# Fitting a minibinder to a Brachyspira tetratricopeptide repeat protein

This site on a tetratricopeptide repeat protein from Brachyspira poses a mixed chemical problem. Its helices expose aromatic and aliphatic side chains among polar groups and lysines, and an acidic loop lies at one edge. A binder has to cover the oily surface while accommodating neighbors that are at home in water.

Target sequence: MKSKDRLYFDNAKEKEEAGLYEEALEYYKKVLEEDDENIEAYFSINLIKSYIEIEKNTEDKEKQNKYAKLFNIFNEFLDKKNK

Starting binder, a helical protein of 94 residues: SEELKAKLREVTDEEVEKVAGLALEAMRNTLENVRERAKEIEDPEHRAGFINRDVKIFEYVIERFEIAYELFPEAIAEILEQGEELLEELKGLL

Modelled complex:
């Protein structure tokens, strides 16, 4: 049985992988409500907020896709064990 | 790392610099958060464990900067240097 913060973190990663960044952000925030020492969640929140801003300001779909690939490179670093 | 290099070959130096810059800023914000939170942890062993978790995050991000630097040295040189400085600042809290 997983703790509440672990469940929220897994949900956040799942939404992020699906490209549902607004939903991922909400789950990361719930992680921090349960464990405010989770630096990975804090880092991910900061990075996702910046990516959401890029997505809103970028009209070129090809460029959006490239930014999404790059974002995943920098944000996929910690969760190899949960898959 | 060859998988990452293959992905990086499909993008421009401007694109990689922009996203790497966002990762660098996330590191800055995270370091500031760690400074504030570490002051609230009274047990030295607990505080060191907290900081060391962030050290591993920073090391992972810097590894990505290093891989990008191999392909885009001019675009990434400053970002990599600044990331390494942030890692040293973080380790200085231990």

All structures and binding effects described here are computed, and none has been tested by experiment. Each round alters the running best, and its changes are carried forward only if the variant comes out ahead.

## Round 1: R64F

What happens when R64F puts an aromatic ring in place of an arginine in binder helix 3?

Prediction: The variant comes out far ahead and becomes the running best. The arginine lies against target F74 and hydrogen-bonds to the backbone of target I73. Phenylalanine gives up that bond but touches both F74 and F77, and this aromatic patch probably suits a ring better than a partly buried charge. Elsewhere, binder E3 and R53 gain salt bridges to target K80 and E40, respectively.

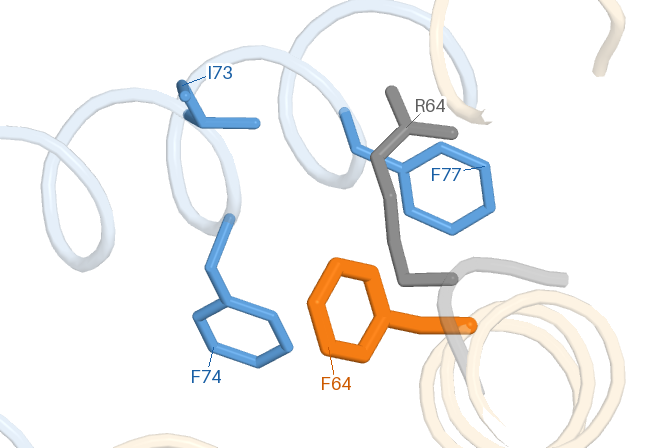
R64F with target I73, F74 and F77, showing the old side chain in gray, the new one in orange and target residues in blue. In every panel, a dashed line is a polar contact in that particular model; the text goes by what most predictions agree on, which may be fewer bonds.

## Round 2: K18R

Does K18R, an exchange of positive side chains in binder helix 2, make a difference?

Prediction: The change is neutral and is not kept. Lysine and arginine both rest against target I54 and Y67, so either long side chain appears able to cover them.

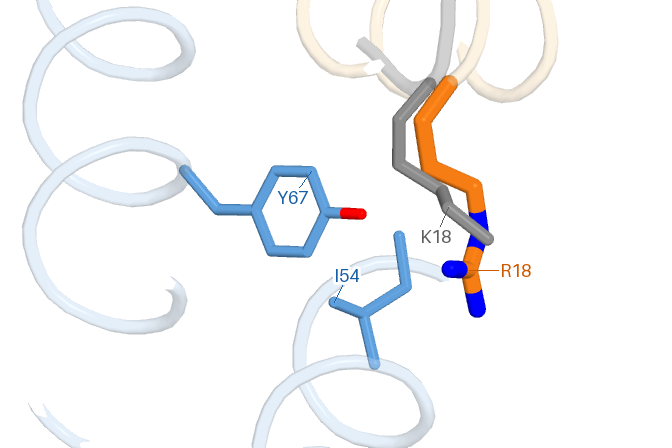
K18R beside target I54 and Y67.

## Round 3: E3Y and E25T

What follows from removing two binder acids, with E3Y in helix 1 and E25T in helix 2?

Prediction: The pair finishes level with the running best, which stays. Y3 trades a salt bridge with target K80 for a glancing contact with target E76. T25, like the glutamate before it, only grazes target S50.

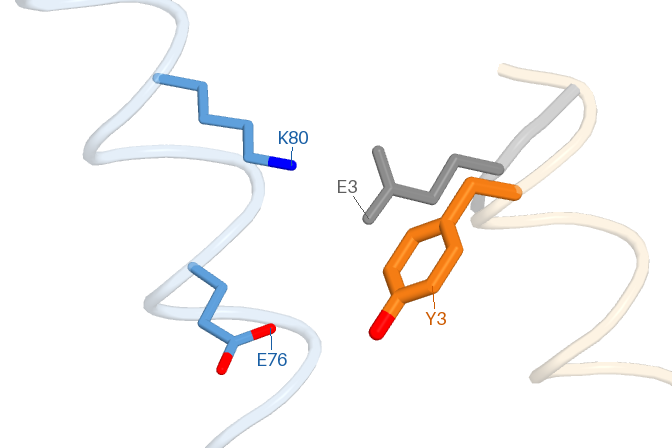
E3Y near target E76 and K80.

## Round 4: V11F and E25N

How does the binder fare with V11F, in the loop after helix 1, and E25N in helix 2?

Prediction: Together they are expected to enhance affinity, and both are carried forward. Valine hardly reaches target L70, whereas F11 lies against target K66, K69, L70 and I73. N25 turns a marginal contact with target S50 into a hydrogen bond. Wider nonpolar coverage and a better polar match could each contribute, but their shares cannot be separated.

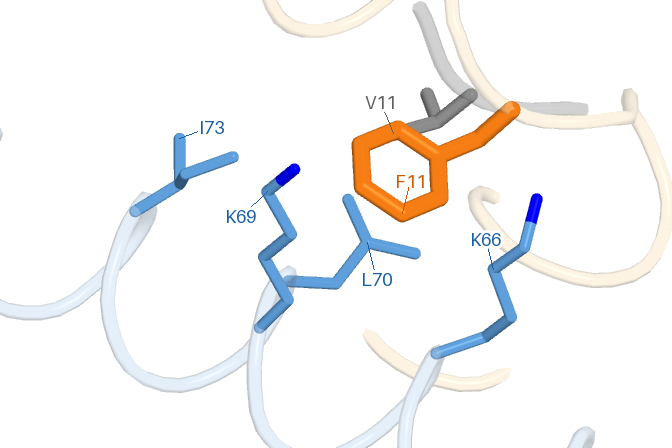
V11F among target K66, K69, L70 and I73.

## Round 5: L22A and I57Q

What is the effect of L22A in binder helix 2 combined with I57Q in helix 3?

Prediction: The variant is superior by the score and becomes the running best. Leucine touches target L47, S50, Y51, I54 and F71, of which alanine retains only S50. Q57 keeps the isoleucine's contacts with target I39 and F43, loses E40 and adds a hydrogen bond to target N82. That bond may help, or the smaller residue at 22 may let the helix settle more comfortably. A side chain with many neighbors is not necessarily indispensable.

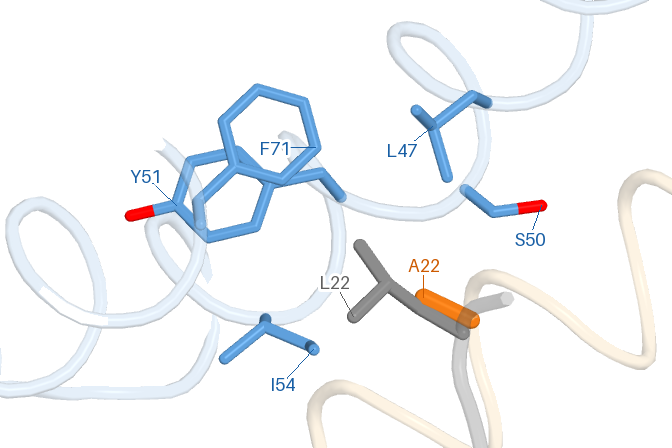
L22A facing target L47, S50, Y51, I54 and F71.

## Round 6: A22R and F50L

Where do A22R in helix 2 and F50L in helix 3 leave the binder?

Prediction: It falls far behind, and both changes are dropped. R22 reaches target I54 as well as S50, while L50 keeps the phenylalanine's partners, target E37 and I39. A bulky charge beside a nonpolar residue may be costly, and leucine may cover I39 less well than a ring does. Either could account for the loss.

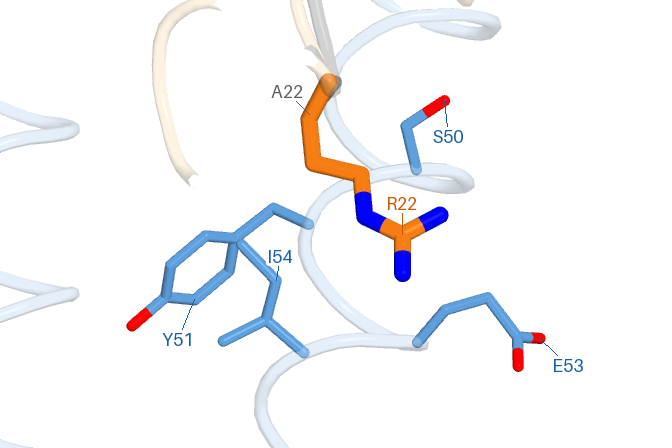
A22R with target S50, Y51, E53 and I54.

## Round 7: R53Y

What does R53Y, an aromatic replacement for an arginine in binder helix 3, do?

Prediction: It is expected to reduce affinity, so R53 stays. The arginine forms a salt bridge with E37 in the target's acidic loop, and tyrosine exchanges this for contact with target I39. Charge pairing seems to be worth more here than added nonpolar contact.

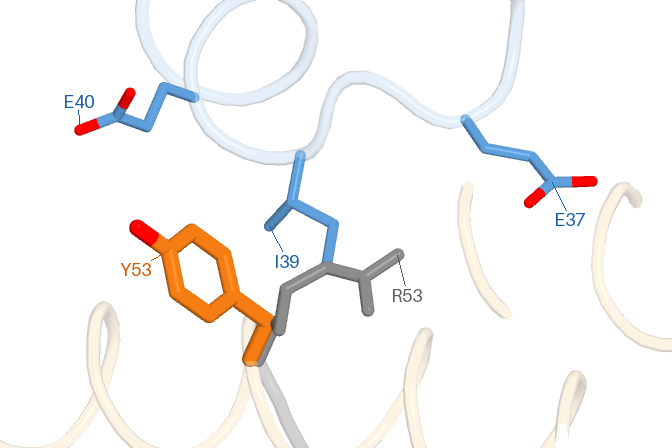
R53Y near target E37, I39 and E40.

## Round 8: A26L and T30Y

How does binder helix 2 respond to two larger side chains, A26L and T30Y?

Prediction: The combination is strongly deleterious and is set aside. L26 adds target Y42 to the alanine's partners, F43, N46 and L47. Y30 reaches target I39 and Y42 but loses the threonine's hydrogen bond to N46. Binder A22 and N25 also lose their contacts with target S50, suggesting that the extra bulk displaces the helix.

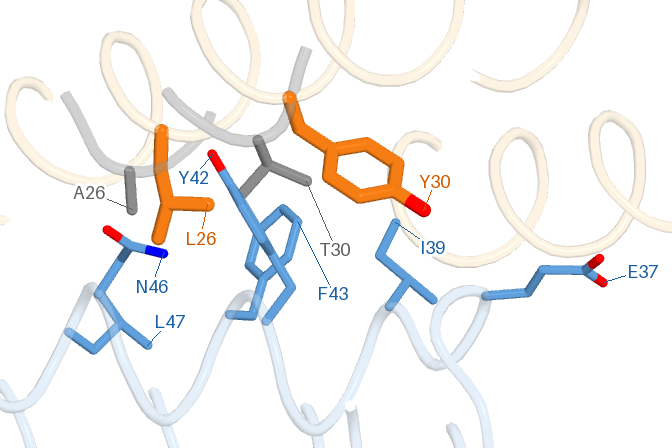
A26L and T30Y with target E37, I39, Y42, F43, N46 and L47.

## Round 9: F11Y and N29D

What comes of F11Y in the binder's loop together with N29D in helix 2?

Prediction: Expected affinity is about the same, and neither change is kept. Y11 still meets target K66, L70 and I73, though no longer K69, and D29 touches target N46 as asparagine does. The loop position appears to accept either ring.

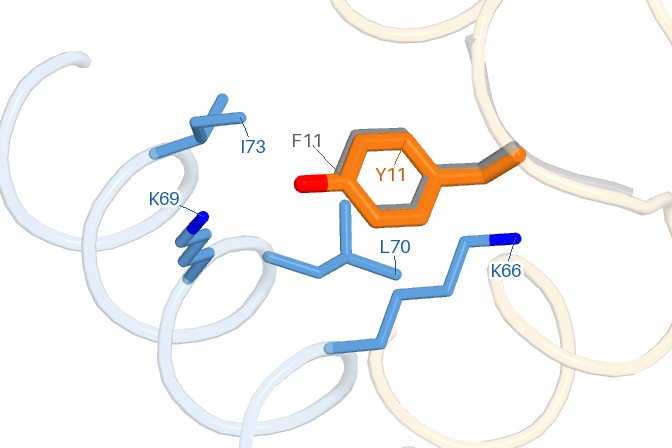
F11Y beside target K66, K69, L70 and I73.

## Round 10: E3W

Does E3W, which places a large ring in binder helix 1, alter the outcome?

Prediction: The variant ties with the running best, and E3 remains. Glutamate only brushes target K80, while tryptophan lies against target E76, F77 and K80. Binder K7 loses its salt bridge to E76, which may cancel any benefit from the new contacts.

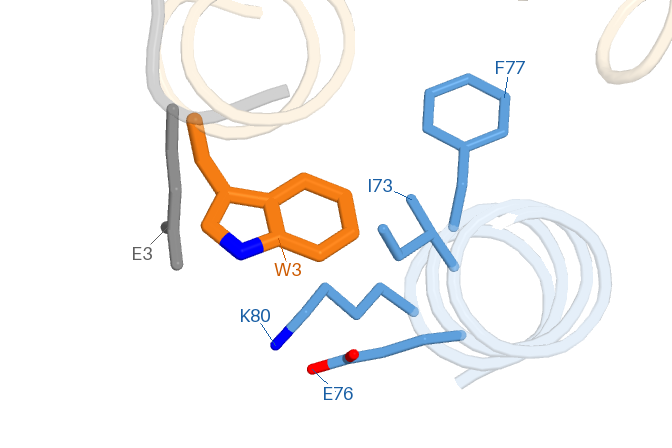
E3W with target I73, E76, F77 and K80.

## Round 11: D54A

What happens when D54A trims an acid from binder helix 3?

Prediction: The effect is neutral, and the running best is unchanged. Both aspartate and alanine touch target I39, so the carboxylate seems to add little to this contact.

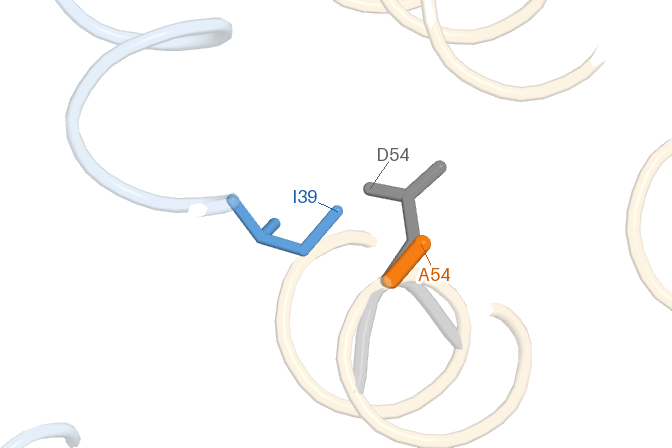
D54A next to target I39.

## Round 12: K18E and A26E

How do two new acids in binder helix 2, K18E and A26E, fare?

Prediction: They are expected to reduce affinity sharply and are discarded. E18 keeps the lysine's contact with target Y67 and adds a hydrogen bond to it. E26 touches target F43 and N46 but loses the alanine's contact with L47. Crowding a charge against F43 is a plausible cause, although the charge reversal at 18 may also matter.

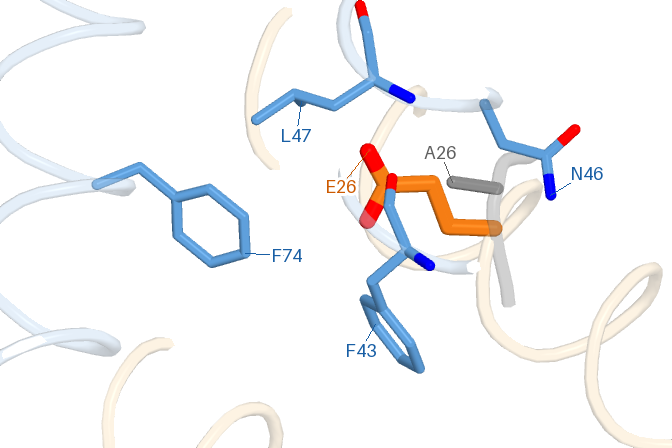
A26E among target F43, N46, L47 and F74.

## Round 13: V16Y and T30Y

What do two tyrosines, V16Y and T30Y, do in binder helix 2?

Prediction: This variant is inferior by the score and is not kept. Y16 makes fuller contact with target L70 than valine does. Y30 meets target Y42 and F43, but the hydrogen bonds from binder T30 and N33 to target N46 both disappear. Disruption around N46 is a reasonable explanation, though T30Y is not isolated here.

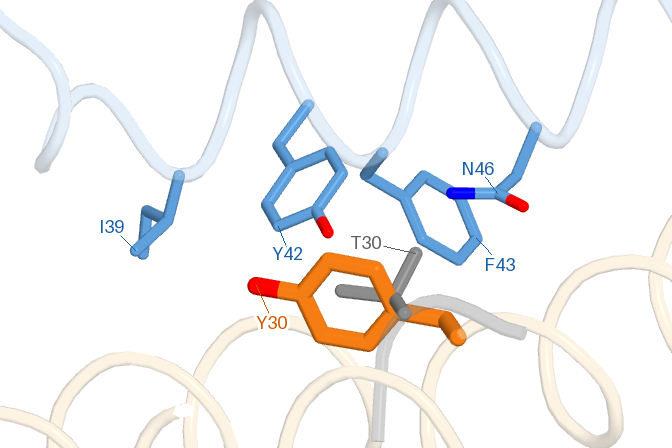
T30Y with target I39, Y42, F43 and N46.

## Round 14: A26L

What does A26L in binder helix 2 do by itself?

Prediction: It comes out far behind, so A26 stays. Leucine retains target F43 and N46 but loses L47. Farther along the helix, binder A22 leaves target S50, and binder E14 and E15 lose salt bridges to target K63 and K66. This change alone is enough for a large penalty, probably because the helix sits too close to the target to fit a larger side chain.

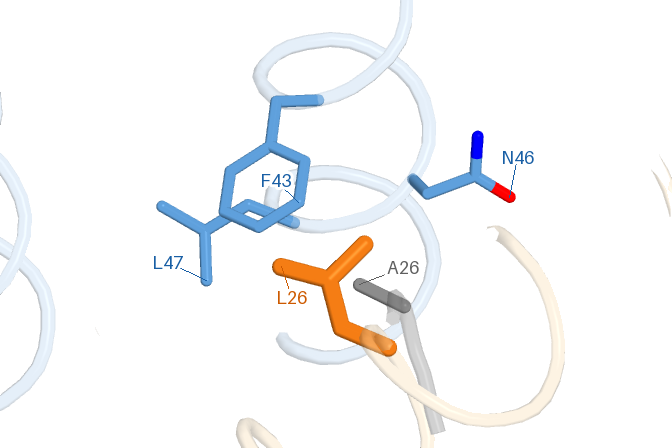
A26L facing target F43, N46 and L47.

## Round 15: N33Q and E74D

What is the result of two conservative binder changes, N33Q in helix 2 and E74D in helix 4?

Prediction: The pair is neutral and is not carried forward. Glutamine preserves the asparagine's contact with target Y42 and its hydrogen bond to target N46. Neither acid at binder position 74 makes lasting contact with the target.

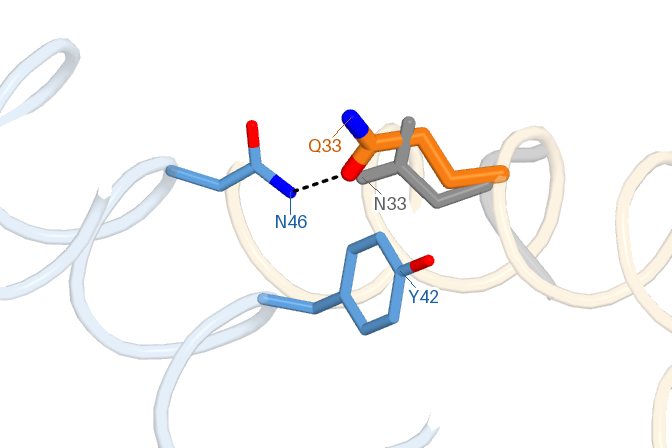
N33Q beside target Y42 and N46.

## Round 16: V19M

How does V19M, a longer nonpolar side chain in binder helix 2, compare?

Prediction: It comes out about even, and V19 remains. Valine touches target L70, while methionine extends to target F71 and F74 too. The contacts do not explain why this extra reach brings no gain.

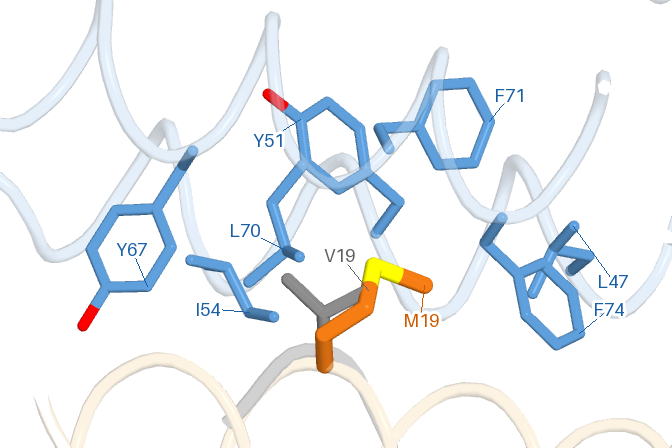
V19M with nearby target residues, including L70, F71 and F74.

## Round 17: R37S

What happens when R37S removes a positive charge from binder helix 2?

Prediction: Little change in affinity is expected, and the running best stands. Arginine forms salt bridges with target D36 and E37, whereas serine hydrogen-bonds to target Y42. The new bond may compensate, or these salt bridges may be worth little in competition with water.

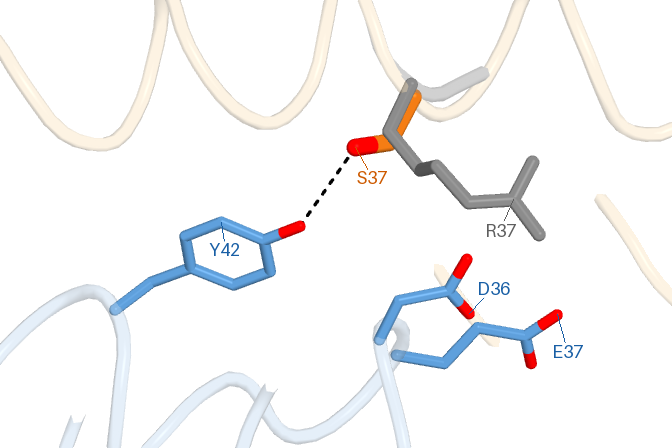
R37S near target D36, E37 and Y42.

## The overall best

The best design is the one from round 5, carrying V11F, L22A, E25N, I57Q and R64F. It comes out far ahead of the start in the prediction, and its interface is modeled with confidence.

Final sequence: SEELKAKLREFTDEEVEKVAGAALNAMRNTLENVRERAKEIEDPEHRAGFINRDVKQFEYVIEFFEIAYELFPEAIAEILEQGEELLEELKGLL

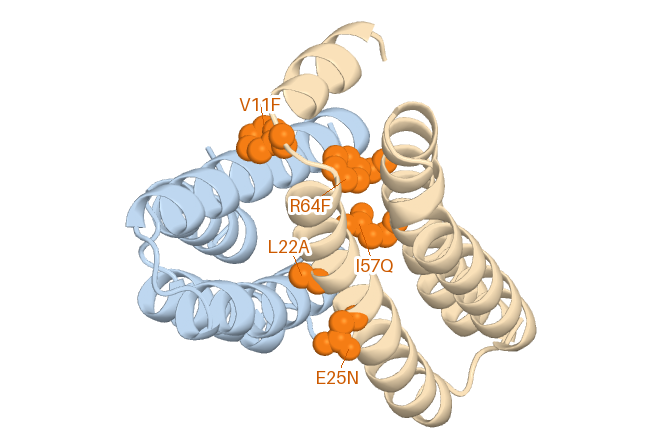
The whole final complex, with the target in pale blue, the binder in pale orange and side chains that differ from the start as orange spheres.

## What this target wants from a binder

The predictions favor aromatic rings on the target's nonpolar patches. The clearest case is binder F64 against target F74 and F77. A ring at binder position 11, over target L70 and I73, also appears favorable, although that evidence comes from paired changes.

Along binder helix 2, they favor small side chains beside polar partners. Alanine suits position 26, facing target F43, N46 and L47, and probably position 22 as well. The best design also has hydrogen bonds from binder N25 to target S50, from binder T30 and N33 to target N46, and from Q57 in binder helix 3 to target N82. At the acidic loop, binder R53 is preferred to tyrosine, while binder R37 is replaceable.

The main thing to avoid is bulk at binder position 26. Glutamate there, arginine at 22 and tyrosine at 30 are also suspect, each appearing only in pairs that fall behind. Binder positions 3, 19 and 54 tolerate the replacements tried without gaining from them, so added contact alone is no assurance of higher predicted affinity.